Designing a minibinder against bacterial NusG

A phenylalanine on a loop of NusG, just after a glycine and a proline, is the landmark of this binding site. It belongs to a hydrophobic patch, while other parts of the site offer tyrosines, prolines and charged side chains. The target, NusG, is a bacterial transcription termination and antitermination protein, and the binder is a helical miniprotein of 94 residues.

Target sequence: MNDAKWYALRIYSGQENKVRAYLDKEIEYQDMKDMIPNVMLPTEKIIEMKSGKQKHKEKMLYPGYIIIQMVLNEKAKHLVLNTPGILNFVGPQNAPIPLKPSEVEAIMGRIVEGAKEDKIVEVSFRVGDVVKVVDGPFNDFTGSVEEINEEKHKVKVLVSVFGRPTPIELDFLQVKLEK

Starting binder: ELLRLKNLSEEQRKRFFEIQDRFYEVRRSSPDDDDDYSPYREPYLAFFEFLQDVADDLDDDDDDDDDDFDYRSKLFTASYFQLLLLFDDLENEN

Predicted starting complex, target first:
């Protein structure tokens, strides 16, 4: 059935793997796969080089949250909410807010990119340059680069919002040099 | 945590819930397969302004703060999903 939508669940932080395991077991036991086809932990794999040795590490993109694909009916909601470690659906009480499919695809894309490579991002801008925001609801806003953190791939940009200069920290990929 | 509902004035809490309601109303009226953030821009701007005003009212001038807790920076590029999580984080304790 293609009526399943994605929802976010608030859980006890640090219990993401346990909750996923409990859900998977209960979904199979109650034969609810048709109603709850997917449970996902938004993680990315990080490959670290320590002492010349490659170390694989999983990092939660959103600690304390998991996402679940399900048909929002009473039986499925009851299964989910009775799972140990789940606090509630994200959104207004009694009316979980479904995620947009494009947001889920973006989360999936970030998981895959994290697993494929150690990203080498070369900075095309420097302190004092004017950059433009190219991602999110504030796209096309411009500002001047105040600081660059090459290790974390972060840039601090001074953006004027409502006439106020406000320092905003962005990822390198979220801005472009404004010529 | 820099910002929590329990630490806000009654006026600030009312303003937060009004902004949250506007965001939910935009979501309910938006097509599921629409990648356009334009309908959300107004609620995002209202929430950004709210966060600026709350930061201005805090006694704690913290130039040494870890930028990872700056909700303004997080909101500036937050996706719809990330905004939902910010609301949830602000509404819940711990």
């Amino acid at each position: 059935m293609n009526d399943a939508k994605w929802y976010a669940l608030r859980i006890y932080s640090g219990q993401e793997n346990k909750v996923r395991a409990y859900l998977d077991k209960e979904i199979e036991y109650q034969d609810m796969k048709d109603m709850i086809p997917n449970v996902m932990l938004p993680t990315e794999k990080i490959i670290e080089m320590k002492s010349g040795k490659q170390k694989h590490k999983e990092k939660m993109l959103y600690p304390g949250y998991i996402i679940i694909q399900m048909v929002l009916n009473e039986k499925a909601k009851h299964l989910v909410l009775n799972t140990p470690g789940i606090l509630n659906f994200v959104g207004p009480q009694n009316a979980p807010i479904p995620l947009k499919p494009s947001e889920v695809e973006a989360i999936m894309g970030r998981i895959v990119e994290g697993a494929k490579e150690d990203k080498i991002v070369e900075v095309s801008f420097r302190v004092g340059d004017v950059v433009k925001v190219v991602d999110g609801p504030f796209n096309d806003f411009t500002g001047s680069v105040e600081e660059i953190n090459e290790e974390k791939h972060k840039v601090k940009v001074l953006v004027s919002v409502f006439g106020r200069p406000t320092p905003i920290e962005l990822d390198f990929l979220q801005v472009k040099l404004e010529k | 945590e820099l910002l929590r509902l329990k630490n806000l004035s009654e006026e600030q809490r009312k303003r937060f819930f009004e902004i949250q309601d506007r965001f939910y109303e935009v979501r309910r009226s938006s097509p599921d397969d629409d990648d356009d953030y334009s309908p959300y821009r107004e609620p995002y701007l209202a929430f950004f302004e709210f966060l600026q005003d709350v930061a201005d009212d805090l006694d704690d001038d913290d130039d040494d703060d870890d930028d990872d807790f700056d909700y303004r920076s997080k909101l500036f590029t937050a996706s719809y999903f990330q905004l939902l999580l910010l609301f949830d984080d602000l509404e819940n304790e711990n």

Every structure and every change in binding described here is a computer prediction, with no measurement behind it.

That landmark phenylalanine is the target's F138. At the start, the binder surrounds it with Y44, L45 and F48 from helix 2 and F76 from helix 3. Binder helix 1 lies against the target's P92, I97 and K100, and helix 4 reaches across its Y62, Y65 and R10. Each round makes one or more swaps in the baseline, the best design so far, and is judged against it.

Round 1. E49M replaces a helix 2 glutamate that rests against the target's F162. The E49M variant is predicted to lose affinity, so the baseline stands. Methionine touches more of the target, adding V161 and R164, but the hydrogen bonds from binder Q52 to target T166 and from the backbone of binder Y80 to target E103 disappear. The extra nonpolar contact may not repay those losses, or the removal of a negative charge near R164.

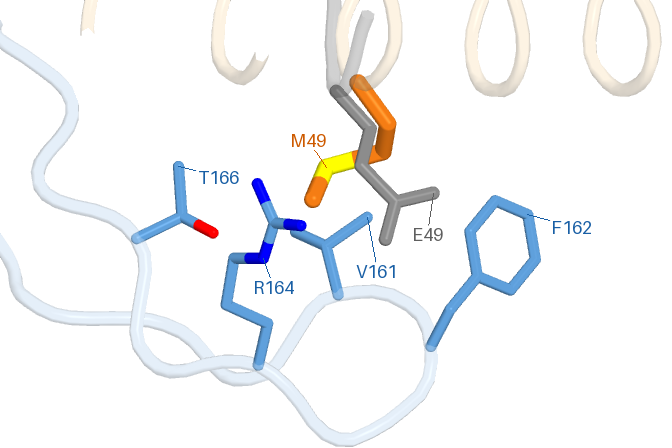
E49M beside target V161, F162, R164 and T166, with the old binder laid onto the new pose, the old side chain in gray, the new one in orange and target residues in blue. The close-ups each come from a single predicted structure, whose polar contacts are dashed; the text counts only contacts that most of the models share.

Round 2. D35F puts an aromatic ring in place of a loop aspartate that hydrogen bonds to the target's S102. Per the model, D35F probably enhances recognition of the target, and it joins the baseline. The phenylalanine finds no lasting partner on NusG, and several polar links vanish, including the salt bridge from binder D32 to target K5. The contacts do not explain this gain.

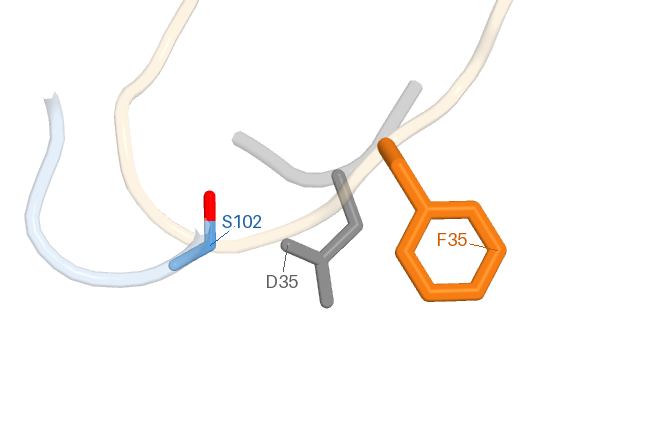
D35F shown with the target's S102.

Round 3. E49N+L75R changes the glutamate lying against target F162, along with a helix 3 leucine that grazes target P137 and F138. In simulations of the complex, this variant binds far less favorably than the baseline and is dropped. The model cannot place the binder reliably, so there are no new contacts to read. Asparagine may be too short to cover F162, or arginine may bring charge too near a hydrophobic region, but the two effects cannot be separated.

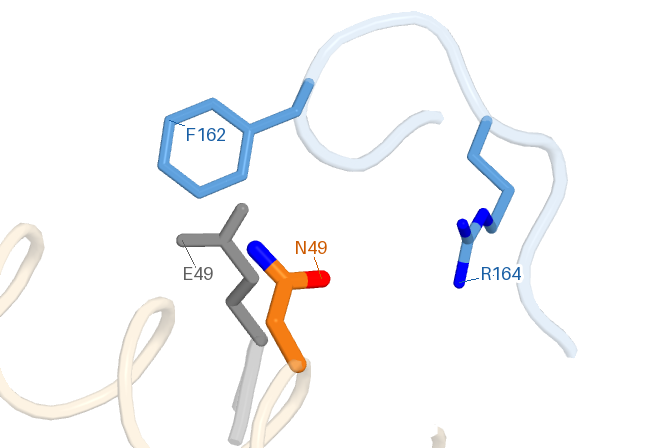
E49N shown with the target's F162 and R164.

Round 4. S73L replaces a helix 3 serine that hydrogen bonds to the backbone of the target's E169. The S73L variant loses computed affinity and is set aside. Leucine leans on target I168 and E169 but has no hydroxyl to make that bond, and nearby, binder F76 loses touch with target F141. An exposed stretch of strand backbone probably suits a small polar partner better than a bulky hydrocarbon.

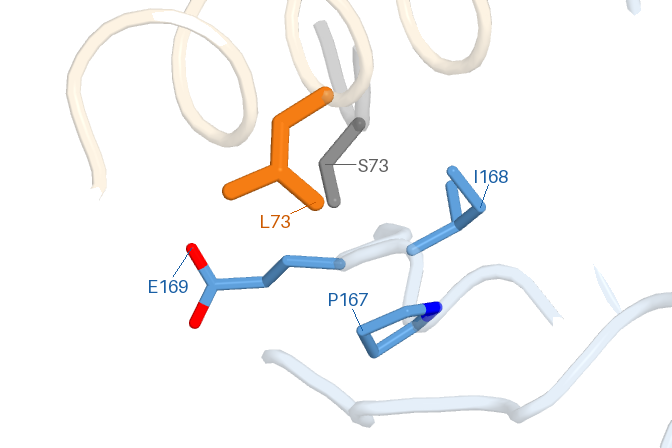
S73L beside the target's P167, I168 and E169.

Round 5. L85M alters a helix 4 leucine that nestles against the target's Y62, Y65 and V90. Per the model, L85M probably impairs recognition, so leucine stays. Methionine keeps both tyrosines and a backbone hydrogen bond to Y65, but gives up V90. The forked tip of leucine seems to fill this spot better than a slender, flexible chain.

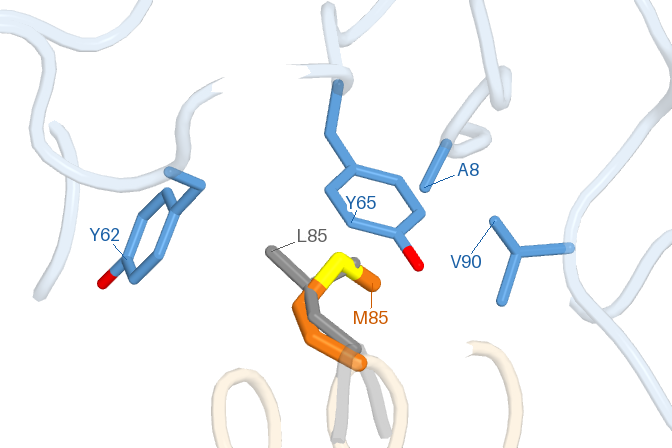
L85M among the target's A8, Y62, Y65 and V90.

Round 6. F76G removes the helix 3 ring that sits among the target's V133, F138, F141, V159 and I168. In simulations, the F76G variant binds far less favorably than the baseline and is discarded. Glycine makes a backbone hydrogen bond to target Q174, but all of the ring's packing is gone, and binder R41 loses hydrogen bonds to target P137 and N139. The likely cost is an emptied hydrophobic pocket, perhaps compounded by glycine's tendency to loosen a helix.

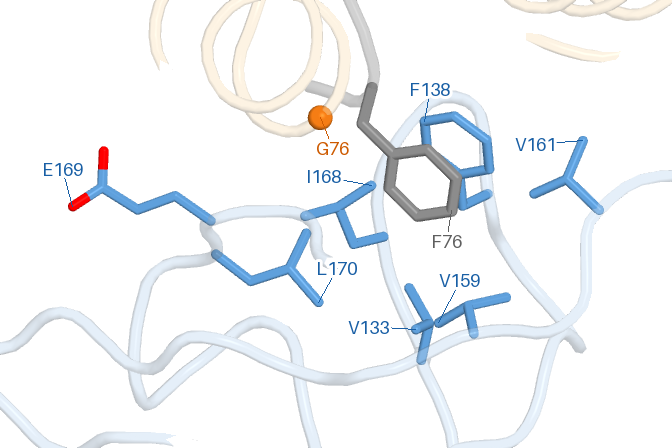
F76G with the target's V133, F138, V159, V161, I168, E169 and L170.

Round 7. R27Y+F76Q changes the same pocket ring, plus a helix 1 arginine that contacts target K100 and forms a salt bridge with target E103. The variant is predicted to suffer a large loss of affinity, and neither swap is kept. Tyrosine lies against target I97 and K100 but cannot make the salt bridge. Glutamine hydrogen bonds to the target backbone at P167 and E169, retaining only I168 from the pocket. A poorly filled pocket would agree with round 6, though R27Y may share the blame.

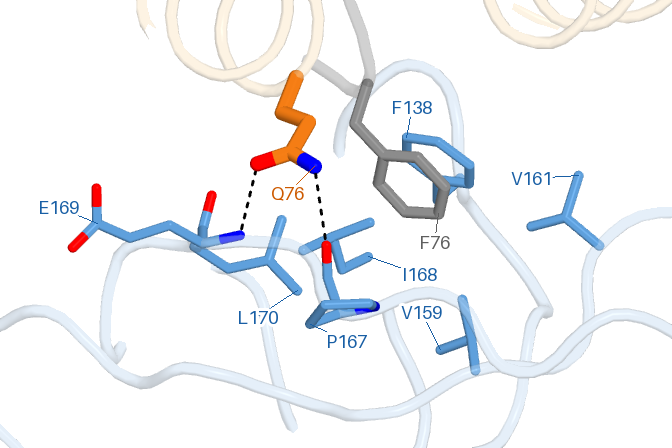
F76Q with target residues including F138, P167, I168 and E169.

Round 8. L85V shortens the helix 4 leucine that meets target Y62, Y65 and V90. According to the model, L85V probably weakens recognition, leaving the baseline unchanged. Valine reaches only Y65. Taken with L85M, this suggests that hydrophobicity alone is not enough here: both substitutes lose V90, which leucine's length and shape let it touch.

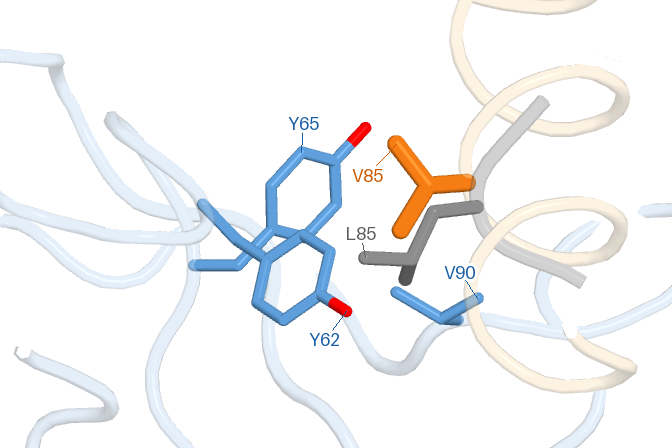
L85V beside the target's Y62, Y65 and V90.

Round 9. Y24E replaces a helix 1 tyrosine that lies against the target's P92 and I97. In the simulated complex, the Y24E variant binds much less favorably than the baseline and goes no further. Glutamate only brushes target Q93, and packing also lapses between binder R27 and target K100 and between binder D32 and target P101. An aromatic face is a good match for proline and isoleucine, whereas a carboxylate prefers water, so this end of the interface probably loses an anchor.

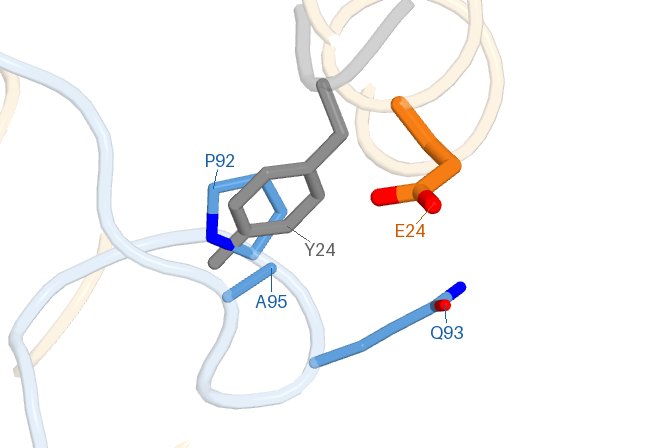
Y24E with the target's P92, Q93 and A95, the old binder superimposed on the new pose.

Round 10. Y37M+Y80A exchanges two tyrosines, one in helix 2 resting on target G136 and P137, the other in helix 4 making glancing contact with target E103. The variant gains predicted affinity and becomes the baseline, with D35F still in place. Methionine covers the same loop residues, alanine still skims E103, and binder F76 now reaches target L170. Shedding bulky rings may let the helices settle more closely, but neither swap can be credited alone.

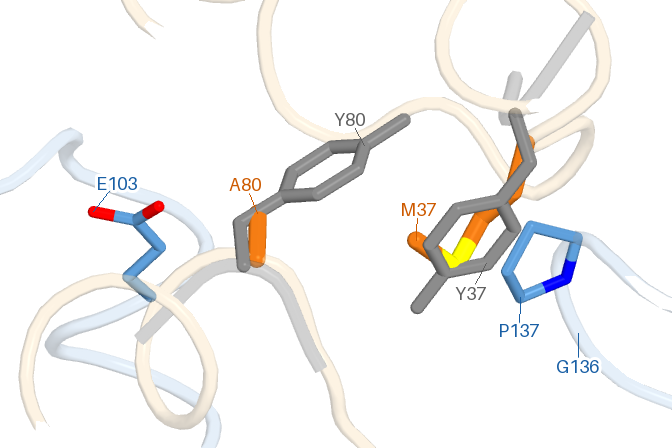
Y37M+Y80A with the target's E103, G136 and P137.

Round 11. R41K changes a helix 2 arginine that hydrogen bonds to the target backbone at P137 and N139. Per the model, R41K probably leaves recognition intact, and with no clear gain the baseline keeps arginine. Lysine hardly reaches those residues, but binder Q52 gains a hydrogen bond to the backbone of target V161, and binder D53 pairs with target R164. Either these links compensate, or the arginine's bonds are worth less than they appear.

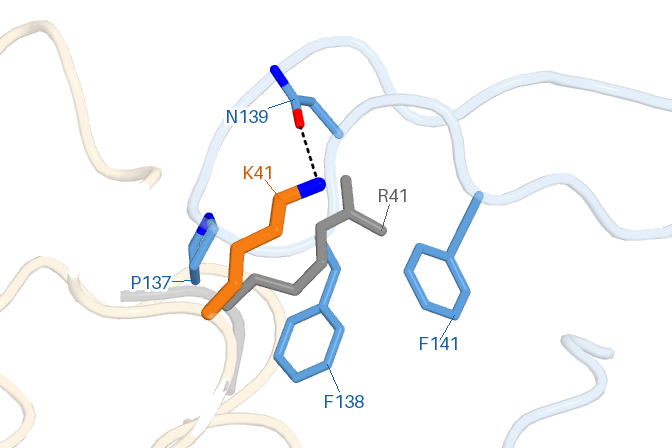
R41K beside the target's P137, F138, N139 and F141.

Round 12. L45M replaces a helix 2 leucine in contact with the target's F138, F141 and F162. In simulations, the L45M variant binds about as favorably as the baseline and is not adopted. Methionine meets the same rings, although binder F76 slips away from target L170. This position seems less particular about shape than position 85, where the identical substitution was unfavorable.

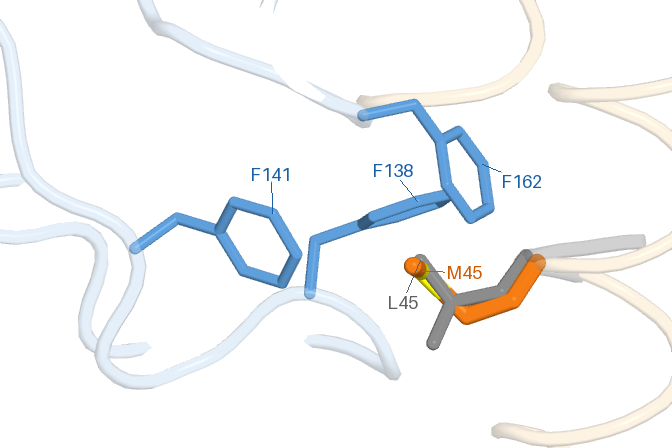
L45M among the target's F138, F141 and F162.

Round 13. D88I changes a helix 4 aspartate that forms a salt bridge with the target's R10, hydrogen bonds to its Y65 and touches its V90. The D88I variant is expected to lose a great deal of affinity, so aspartate remains. No dependable arrangement of the complex emerges. Isoleucine can supply neither the charge nor the side-chain hydrogen bond, which suggests that these polar links help hold helix 4 in position.

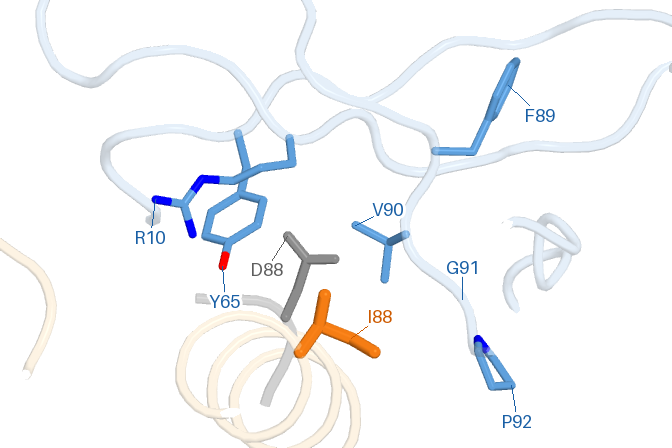
D88I with the target's R10, Y65, F89, V90, G91 and P92.

Round 14. Y44A trims a helix 2 tyrosine that presses on the target's P137 and F138. Per the model, Y44A probably improves recognition, and it enters the baseline. Alanine still touches both residues. Elsewhere, binder A80 settles against target E103, binder F81 reaches target A8, and the backbone of binder D34 bonds to target S102, while binder F76 loses target L170 and binder L85 loses its backbone bond to target Y65. A methyl group appears sufficient here, and the smaller side chain may let the whole binder seat better.

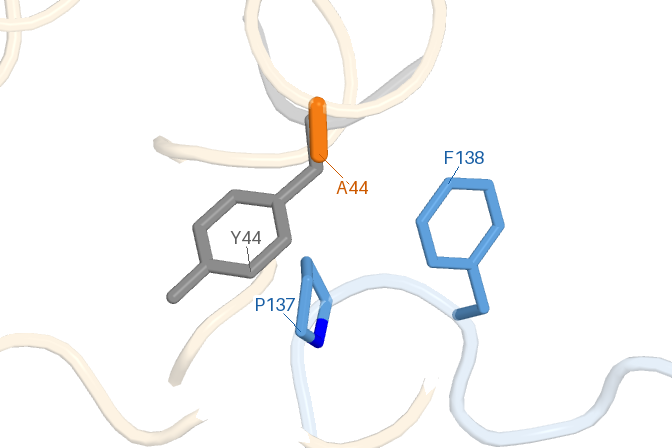
Y44A beside the target's P137 and F138.

Round 15. L45E+T77S changes the leucine now touching target F138 and F162, and a helix 3 threonine that contacts target D135 and hydrogen bonds to target Q174. The simulated variant binds about as favorably as the baseline, which is retained. Glutamate still lies against both rings, serine keeps the Q174 bond but not the D135 contact, and binder R41 adds packing on target P137 and F138. Position 45 may be exposed enough for glutamate's carbons to touch the rings while its charge stays in water, though the swaps could also offset each other.

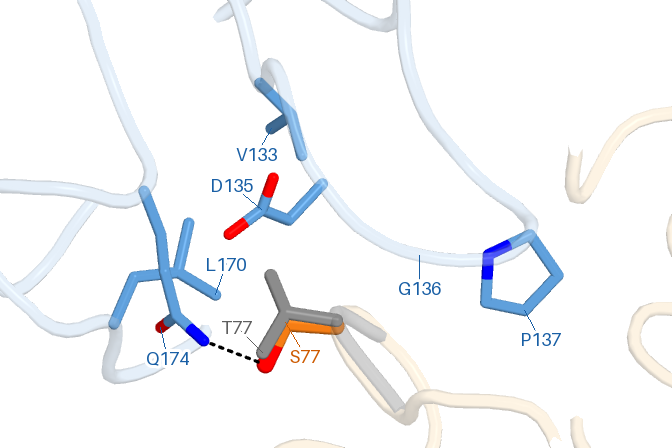
T77S with target residues including D135, L170 and Q174.

Round 16. Q52N shortens a helix 2 glutamine that lies along the target's R164 and hydrogen bonds to its T166. The Q52N variant roughly keeps its predicted affinity and does not displace the baseline. Asparagine holds on to R164 but loses the T166 bond, while binder F69 picks up target P167 and I168 and binder R27 picks up target I97. The lost bond is probably either minor or balanced by the new packing.

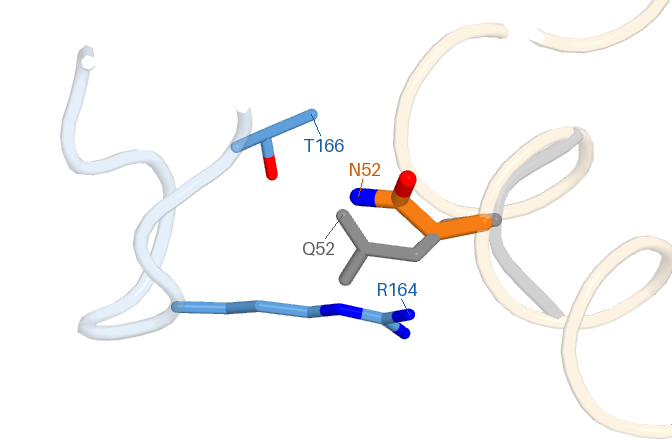
Q52N beside the target's R164 and T166.

The best design overall is the baseline set in round 14, carrying D35F+Y37M+Y44A+Y80A. It is predicted to bind far better than the starting binder, and the model is confident in its interface.

Final binder: ELLRLKNLSEEQRKRFFEIQDRFYEVRRSSPDDDFDMSPYREPALAFFEFLQDVADDLDDDDDDDDDDFDYRSKLFTASAFQLLLLFDDLENEN

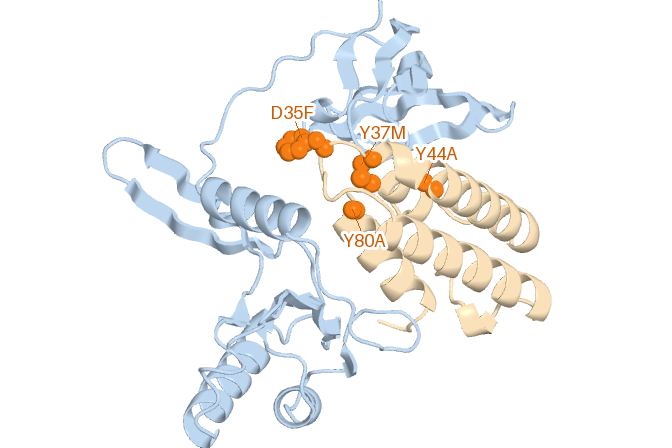
The whole final complex, with the target in pale blue, the binder in pale orange and side chains that differ from the start as orange spheres.

So what does NusG want from a binder? The predictions most strongly favor three anchors: an aromatic ring at binder position 76 in the pocket around target F138, another at position 24 against target P92 and I97, and an aspartate at position 88 facing target R10 and Y65. In support, they prefer leucine at binder position 85, a small hydrogen-bonding serine at 73, and glutamate over methionine at 49. Binder F48 and F81 also make broad hydrophobic contact, though no swap tests them.

Around those anchors, the predictions favor less bulk, with alanine at binder position 44 and the pairing of methionine at 37 with alanine at 80. They also favor phenylalanine at 35, for no evident reason, and tolerate the swaps tried at 41, 45, 52 and 77. They argue against emptying the pocket, putting a charge where a ring covers nonpolar surface, and trading the polar links at 73 and 88 for hydrophobic side chains.